# Substitutions in a minibinder against a Bacteroidota four-helix bundle protein

Target sequence: MRNFKELKIWQKGFQIAINCFRITETFPQQEKFGLALQINKSGVSIPSNIAEGSSRSSDKDYNRFIEIALGSSFELETQLLIAREVKYGNQELIGNTLAILTEEEKMITAFRETLTTAEKPQAKS

Starting binder sequence (79 residues): DDDDDDDDEEYEELIKQMKEQFKVLDNLIKMFEYIDRIPAEDGDDETEEFKEIFEELLERQFKELEEFIEYIEEFLEKQ

Backbone model:
Amino acid sequence: MRNFKELKIWQKGFQIAINCFRITETFPQQEKFGLALQINKSGVSIPSNIAEGSSRSSDKDYNRFIEIALGSSFELETQLLIAREVKYGNQELIGNTLAILTEEEKMITAFRETLTTAEKPQAKS
Amino acid sequence: DDDDDDDDEEYEELIKQMKEQFKVLDNLIKMFEYIDRIPAEDGDDETEEFKEIFEELLERQFKELEEFIEYIEEFLEKQ
Repeated sequence: MRNFKELKIWQKGFQIAINCFRITETFPQQEKFGLALQINKSGVSIPSNIAEGSSRSSDKDYNRFIEIALGSSFELETQLLIAREVKYGNQELIGNTLAILTEEEKMITAFRETLTTAEKPQAKS
Repeated sequence: DDDDDDDDEEYEELIKQMKEQFKVLDNLIKMFEYIDRIPAEDGDDETEEFKEIFEELLERQFKELEEFIEYIEEFLEKQ
């Protein structure tokens, strides 16, 4: 069993989820069960699916959950861009979270290749 | 007159929002359980810090659910 707490993709996903709750904390009341809820749902989905995938004995199941986490990260990116455009939430925190999310998406993609052994660690120069 | 159609759409949206609230709770609870299942090494304070943060997020989400229930009660009073 892999310790998902040591995975950087989980650590970043966890920080993203925390940031989402802090971002939506100051949303207007009419968005509490709309955009704010959607952001929180997408945010917790990332680390939750990474953790669940790590508990599966099948590499196929593991990859399936990692793909769900990646999809949730794209949903969240869209939702945060909307929040930024309409000026909902702490704008600096949204910007920081978007930067972390972009790195997370790249790291999740690379992690999937490691699971399939398609990526070689000696690919330098 | 024929207000039932508009109320049905609002009712369906409220149900969808409630399901989304429970999905957030479910994901938080699952992550808490998964953290708890991993064997802790001696002096592993990191696991306890993660649990404390998840407990705070769970409390926040329960508070959000309570406020959502009050919102539903106001909707039903106007029926």

The site was a largely helical face of the target, running from F4, K5, W10 and F14 at one end to a loop bearing K32 and F33 at the other. The binder's first helix lay along target L37, K41, V44, S48 and A51, while its second crossed target F14, I18 and F21. Both helices reached target F33, and the loop between them met the target's N-terminal residues.

All structures and binding outcomes described here were computed, and no affinity was measured. Each mutant was built on the current lead, initially the starting binder, and compared with it.

## E20W

Predicted binding was unchanged by E20W, which was set aside. In the binder's first helix, E20 had rested against target L37 and K41 and formed a salt bridge with the lysine. Tryptophan gave up that bridge but touched both residues and also target Q38, so broader packing may have offset the lost charge pair.

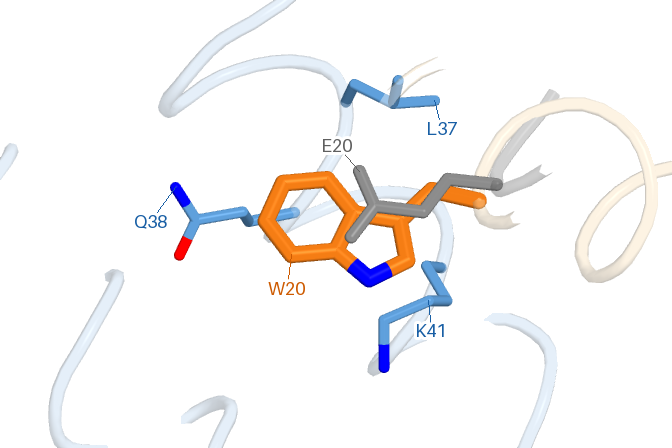
E20W beside target L37, Q38 and K41, with the old side chain in gray, the new one in orange and target residues in blue. The close-ups each come from a single predicted structure, whose polar contacts are dashed; a bond that most other predictions lack is treated as absent in the text.

## I53V

I53V, in the binder's second helix, also left predicted binding where it was and was not kept. Isoleucine had contacted target I18, and valine contacted both I18 and F14. This hydrophobic patch apparently accommodated either branched side chain.

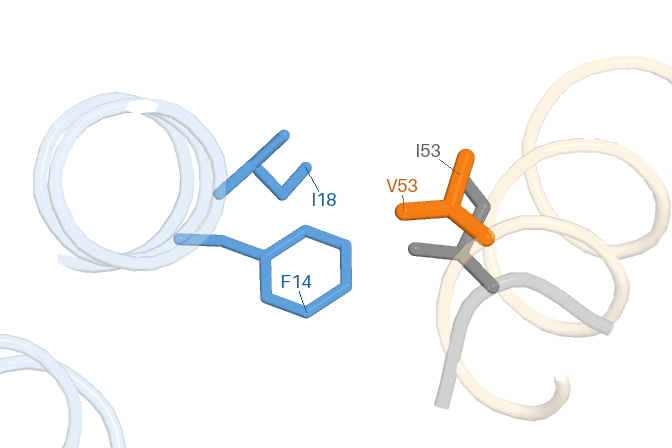
I53V with target F14 and I18.

## E64M

E64M was predicted to strengthen binding and became the current lead. The glutamate, in the binder's second helix, had only grazed target K32 and F33, whereas methionine packed against both. A flexible, nonpolar side chain probably suited the phenyl ring and the lysine's hydrocarbon stem better than a carboxylate did. The gain came despite the loss of a hydrogen bond between binder R60 and target T24.

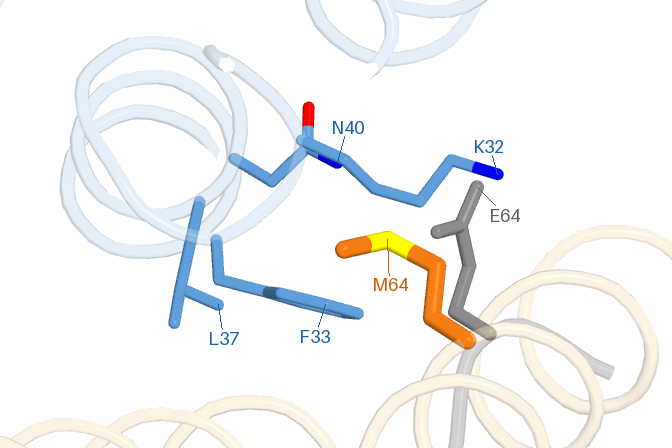
E64M with target K32, F33, L37 and N40.

## F68Q

Predicted binding was reduced by F68Q, and the mutant was discarded. Glutamine, one helical turn beyond binder M64, still touched target F33, but a polar amide was probably a poorer partner for that ring than phenylalanine. Binder Q21 gained contact with F33, while binder Y71 lost it and binder I35 parted from target W10.

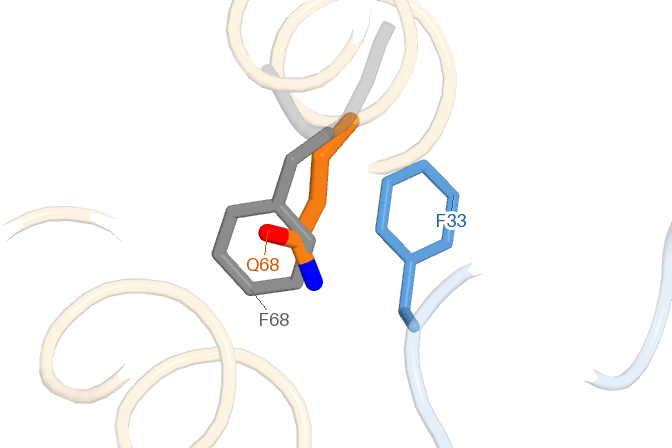
F68Q next to target F33.

## E20K

E20K was predicted to weaken binding and was rejected. Lysine preserved the packing against target L37 and K41 but could not form the salt bridge. Because tryptophan had lost the same bridge without penalty, the likelier cause was a positive charge placed beside target K41, with no added packing to compensate.

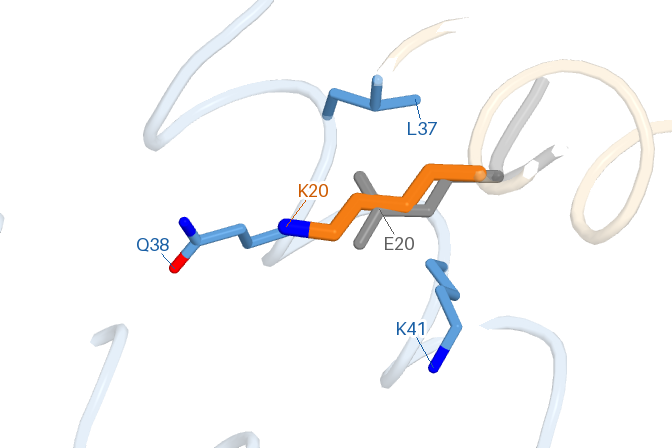
E20K beside target L37, Q38 and K41.

## E67Y

With E67Y, predicted binding was sharply reduced, so the glutamate stayed. This residue of the binder's second helix had formed a salt bridge with target K32, and tyrosine merely lay against the lysine. Losing the charge pair was a plausible cause, although contacts also shifted elsewhere: binder L57 gained target F14, and binder I38 lost target K5.

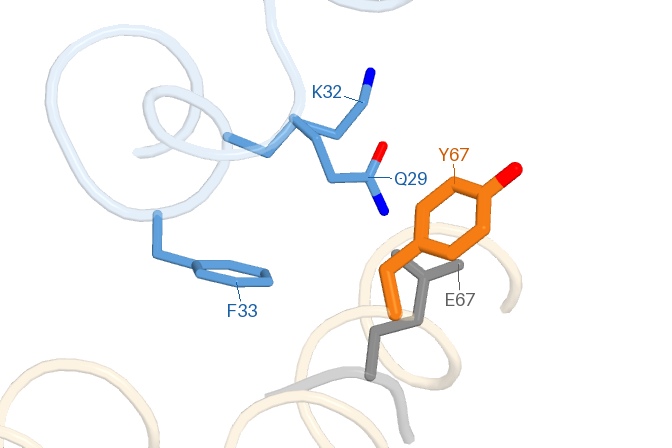
E67Y with target Q29, K32 and F33.

## F50M

F50M made no appreciable difference to predicted binding and was not adopted. Near the start of the binder's second helix, F50 had packed against target K5, W10 and F14. Methionine reached the same residues, suggesting that a sizeable nonpolar side chain could serve here without an aromatic ring.

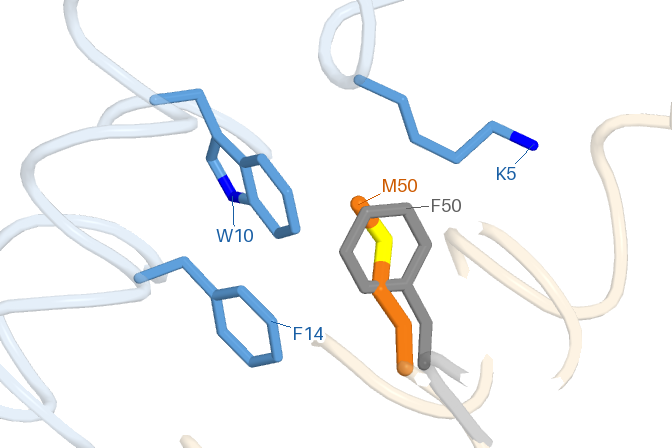
F50M against target K5, W10 and F14.

## E67D

Predicted binding held steady with E67D, and the current lead was retained. Although shorter than glutamate, aspartate kept the salt bridge to target K32 and also packed against it. Set beside the tyrosine result, this suggested that negative charge mattered more than side-chain length at binder position 67.

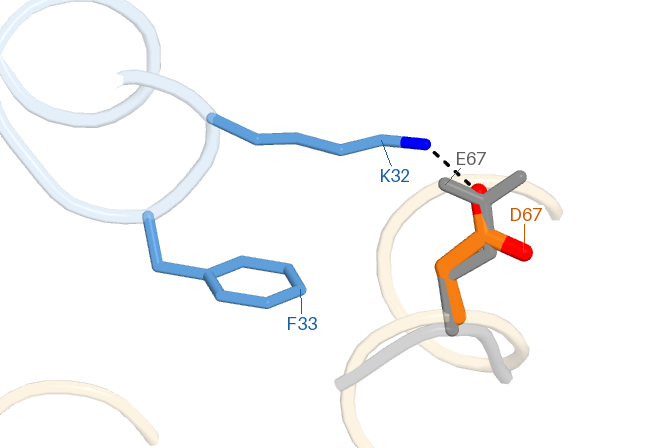
E67D near target K32 and F33.

## I38V

The substitution I38V, in the binder's connecting loop, was neutral for predicted binding and was not pursued. Isoleucine had leaned on target K5, whereas valine contacted target N3 and F4 and made a backbone hydrogen bond to K5. Binder I35 meanwhile lost contact with target W10, and these small changes may have cancelled out.

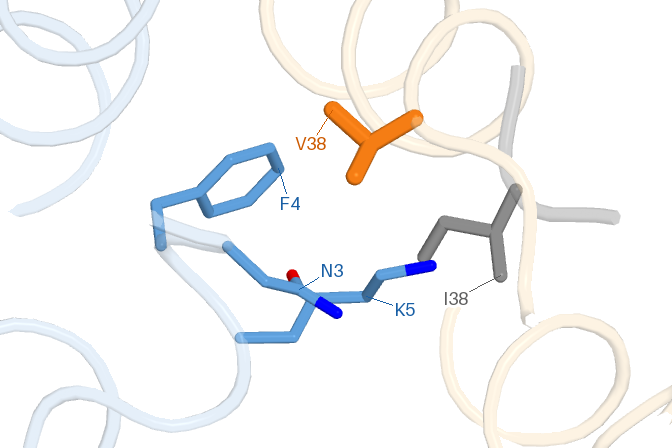
I38V with target N3, F4 and K5.

## Y34W

Y34W left predicted binding unchanged and was dropped. Late in the binder's first helix, Y34 had contacted target F4, A51, E52 and S55. Tryptophan kept all but S55, so the larger ring system found no new partner.

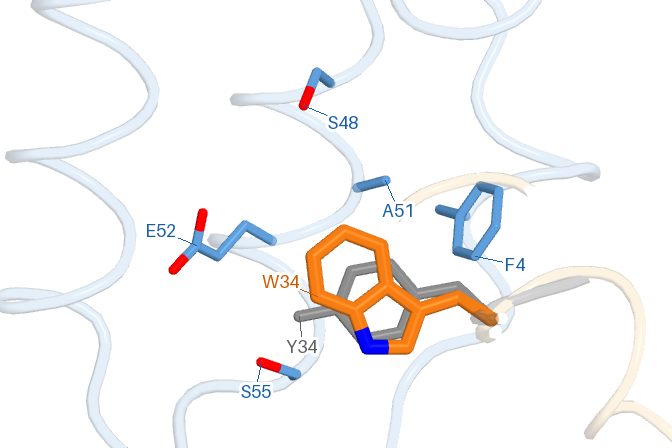
Y34W among target F4, S48, A51, E52 and S55.

## I35L

I35L was predicted neither to strengthen nor to weaken binding, and isoleucine was retained. At the end of the binder's first helix, I35 had touched target F4, K5 and W10. Leucine reached only F4 and K5, which implied that the W10 contact from this position contributed little.

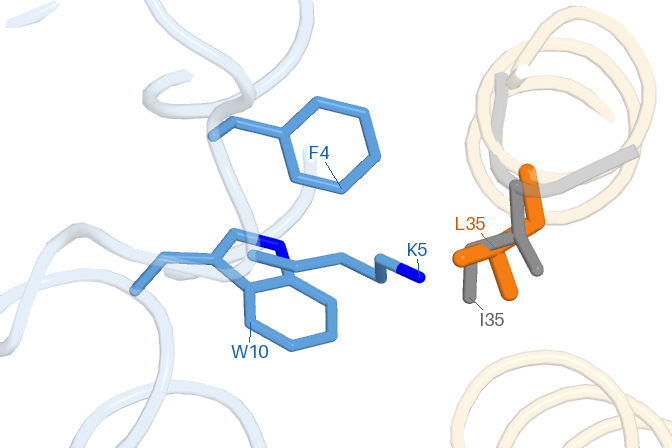
I35L near target F4, K5 and W10.

## Y34M

Predicted binding was improved by Y34M, which joined E64M in the current lead. Methionine kept tyrosine's contacts with target F4, A51 and E52 but not S55, and binder E20 lost its salt bridge to target K41. Tryptophan had touched the same residues without benefit, so the contacts alone did not explain the gain. A slimmer, flexible side chain may have fitted more easily than either aromatic one.

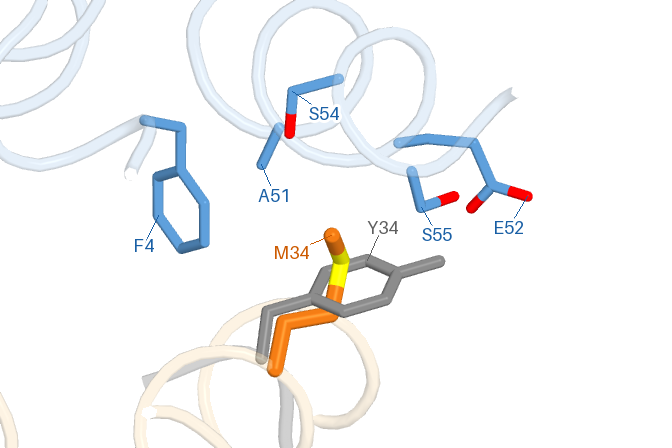
Y34M among target F4, A51, E52, S54 and S55.

## F50S

F50S was predicted to weaken binding and was not carried forward. Where phenylalanine had covered target K5, W10 and F14, serine made only marginal contact with K5. Given that methionine had been tolerated, the loss probably reflected missing nonpolar bulk over the target's aromatic rings.

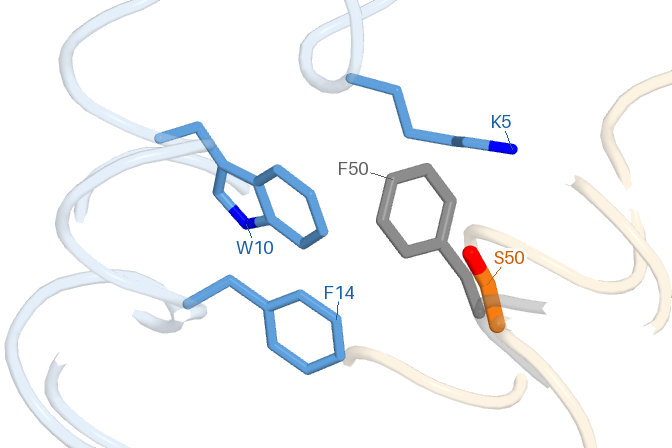
F50S with target K5, W10 and F14.

## F54I

F54I improved predicted binding and was added to the current lead. Both the old and the new side chain, in the binder's second helix, packed against target F14, but in the mutant binder M31 reached F14 as well. The smaller isoleucine may have made room for the first helix to settle against this ring.

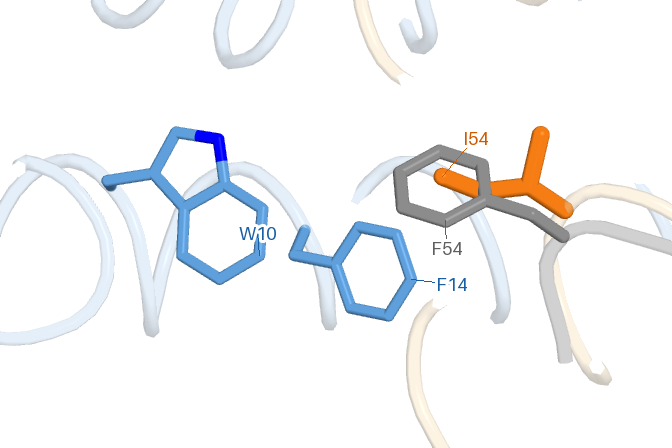
F54I near target W10 and F14.

## I35F

For I35F, predicted binding was essentially the same, and the substitution was not taken up. Phenylalanine reproduced isoleucine's contacts with target F4, K5 and W10. Together with the leucine result, this pointed to a position that accepted varied hydrophobic shapes.

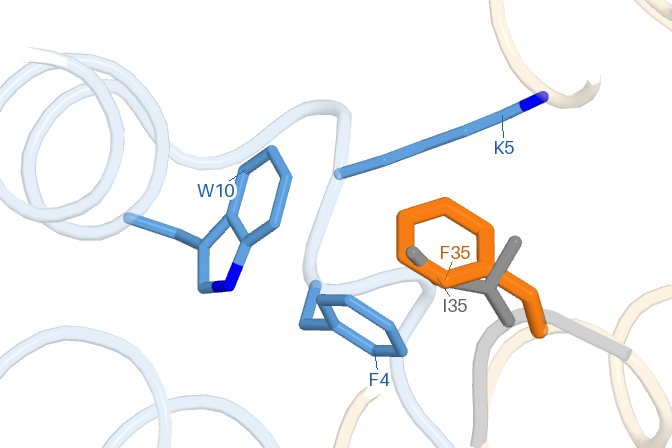
I35F against target F4, K5 and W10.

## F50Y

No change in predicted binding followed F50Y, so phenylalanine remained. Tyrosine packed against target K5, W10 and F14 as before, and its hydroxyl brought no evident advantage. The outcome again fitted a need for bulk at binder position 50.

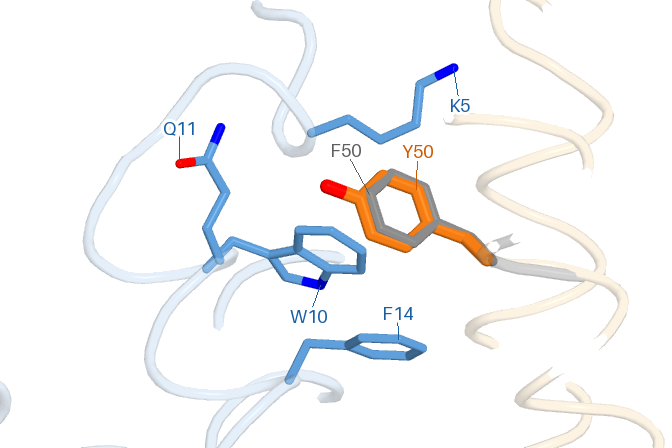
F50Y with target K5, W10, Q11 and F14.

## The final design

The best design carried E64M, Y34M and F54I. Its predicted binding was greatly improved over the starting binder, and its interface was modelled with confidence.

Final binder sequence: DDDDDDDDEEYEELIKQMKEQFKVLDNLIKMFEMIDRIPAEDGDDETEEFKEIIEELLERQFKMLEEFIEYIEEFLEKQ

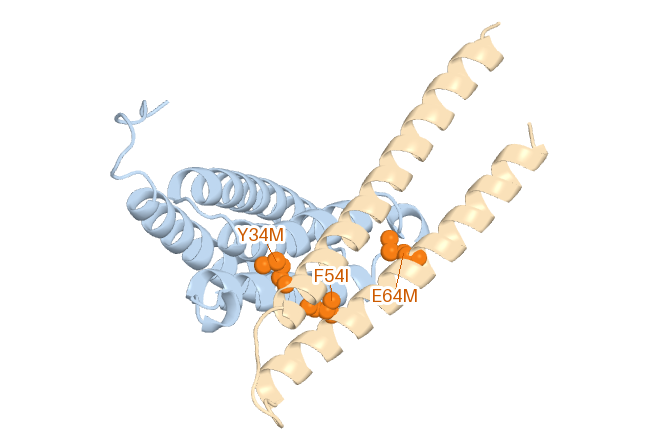
The final complex, with the target in pale blue, the binder in pale orange and the side chains that differ from the start as orange spheres.

## What the predictions favored at this site

The predictions favored nonpolar packing at both ends of the site. Around target W10 and F14, binder position 50 needed a large side chain (phenylalanine, methionine or tyrosine), while position 54 did better with isoleucine than phenylalanine. Against target F4 and A51, methionine at binder position 34 outperformed tyrosine, whereas tryptophan did not. At the other end, target F33 was best served by methionine at binder position 64 and phenylalanine at 68.

The charge most clearly favored was an acid, glutamate or aspartate, at binder position 67 opposite target K32. The salt bridge from binder E20 to target K41 appeared dispensable, and binder positions 35, 38 and 53 tolerated the hydrophobic exchanges tried. The final model also paired binder K30 with target E52 and binder R60 with target E25, with hydrogen bonds from binder Q17, N27 and T47 to target F33, S48 and K5, respectively, but none of these binder positions was varied.

The predictions argued against lysine at binder position 20, serine at 50, glutamine at 68 and, most strongly, tyrosine in place of the acid at 67.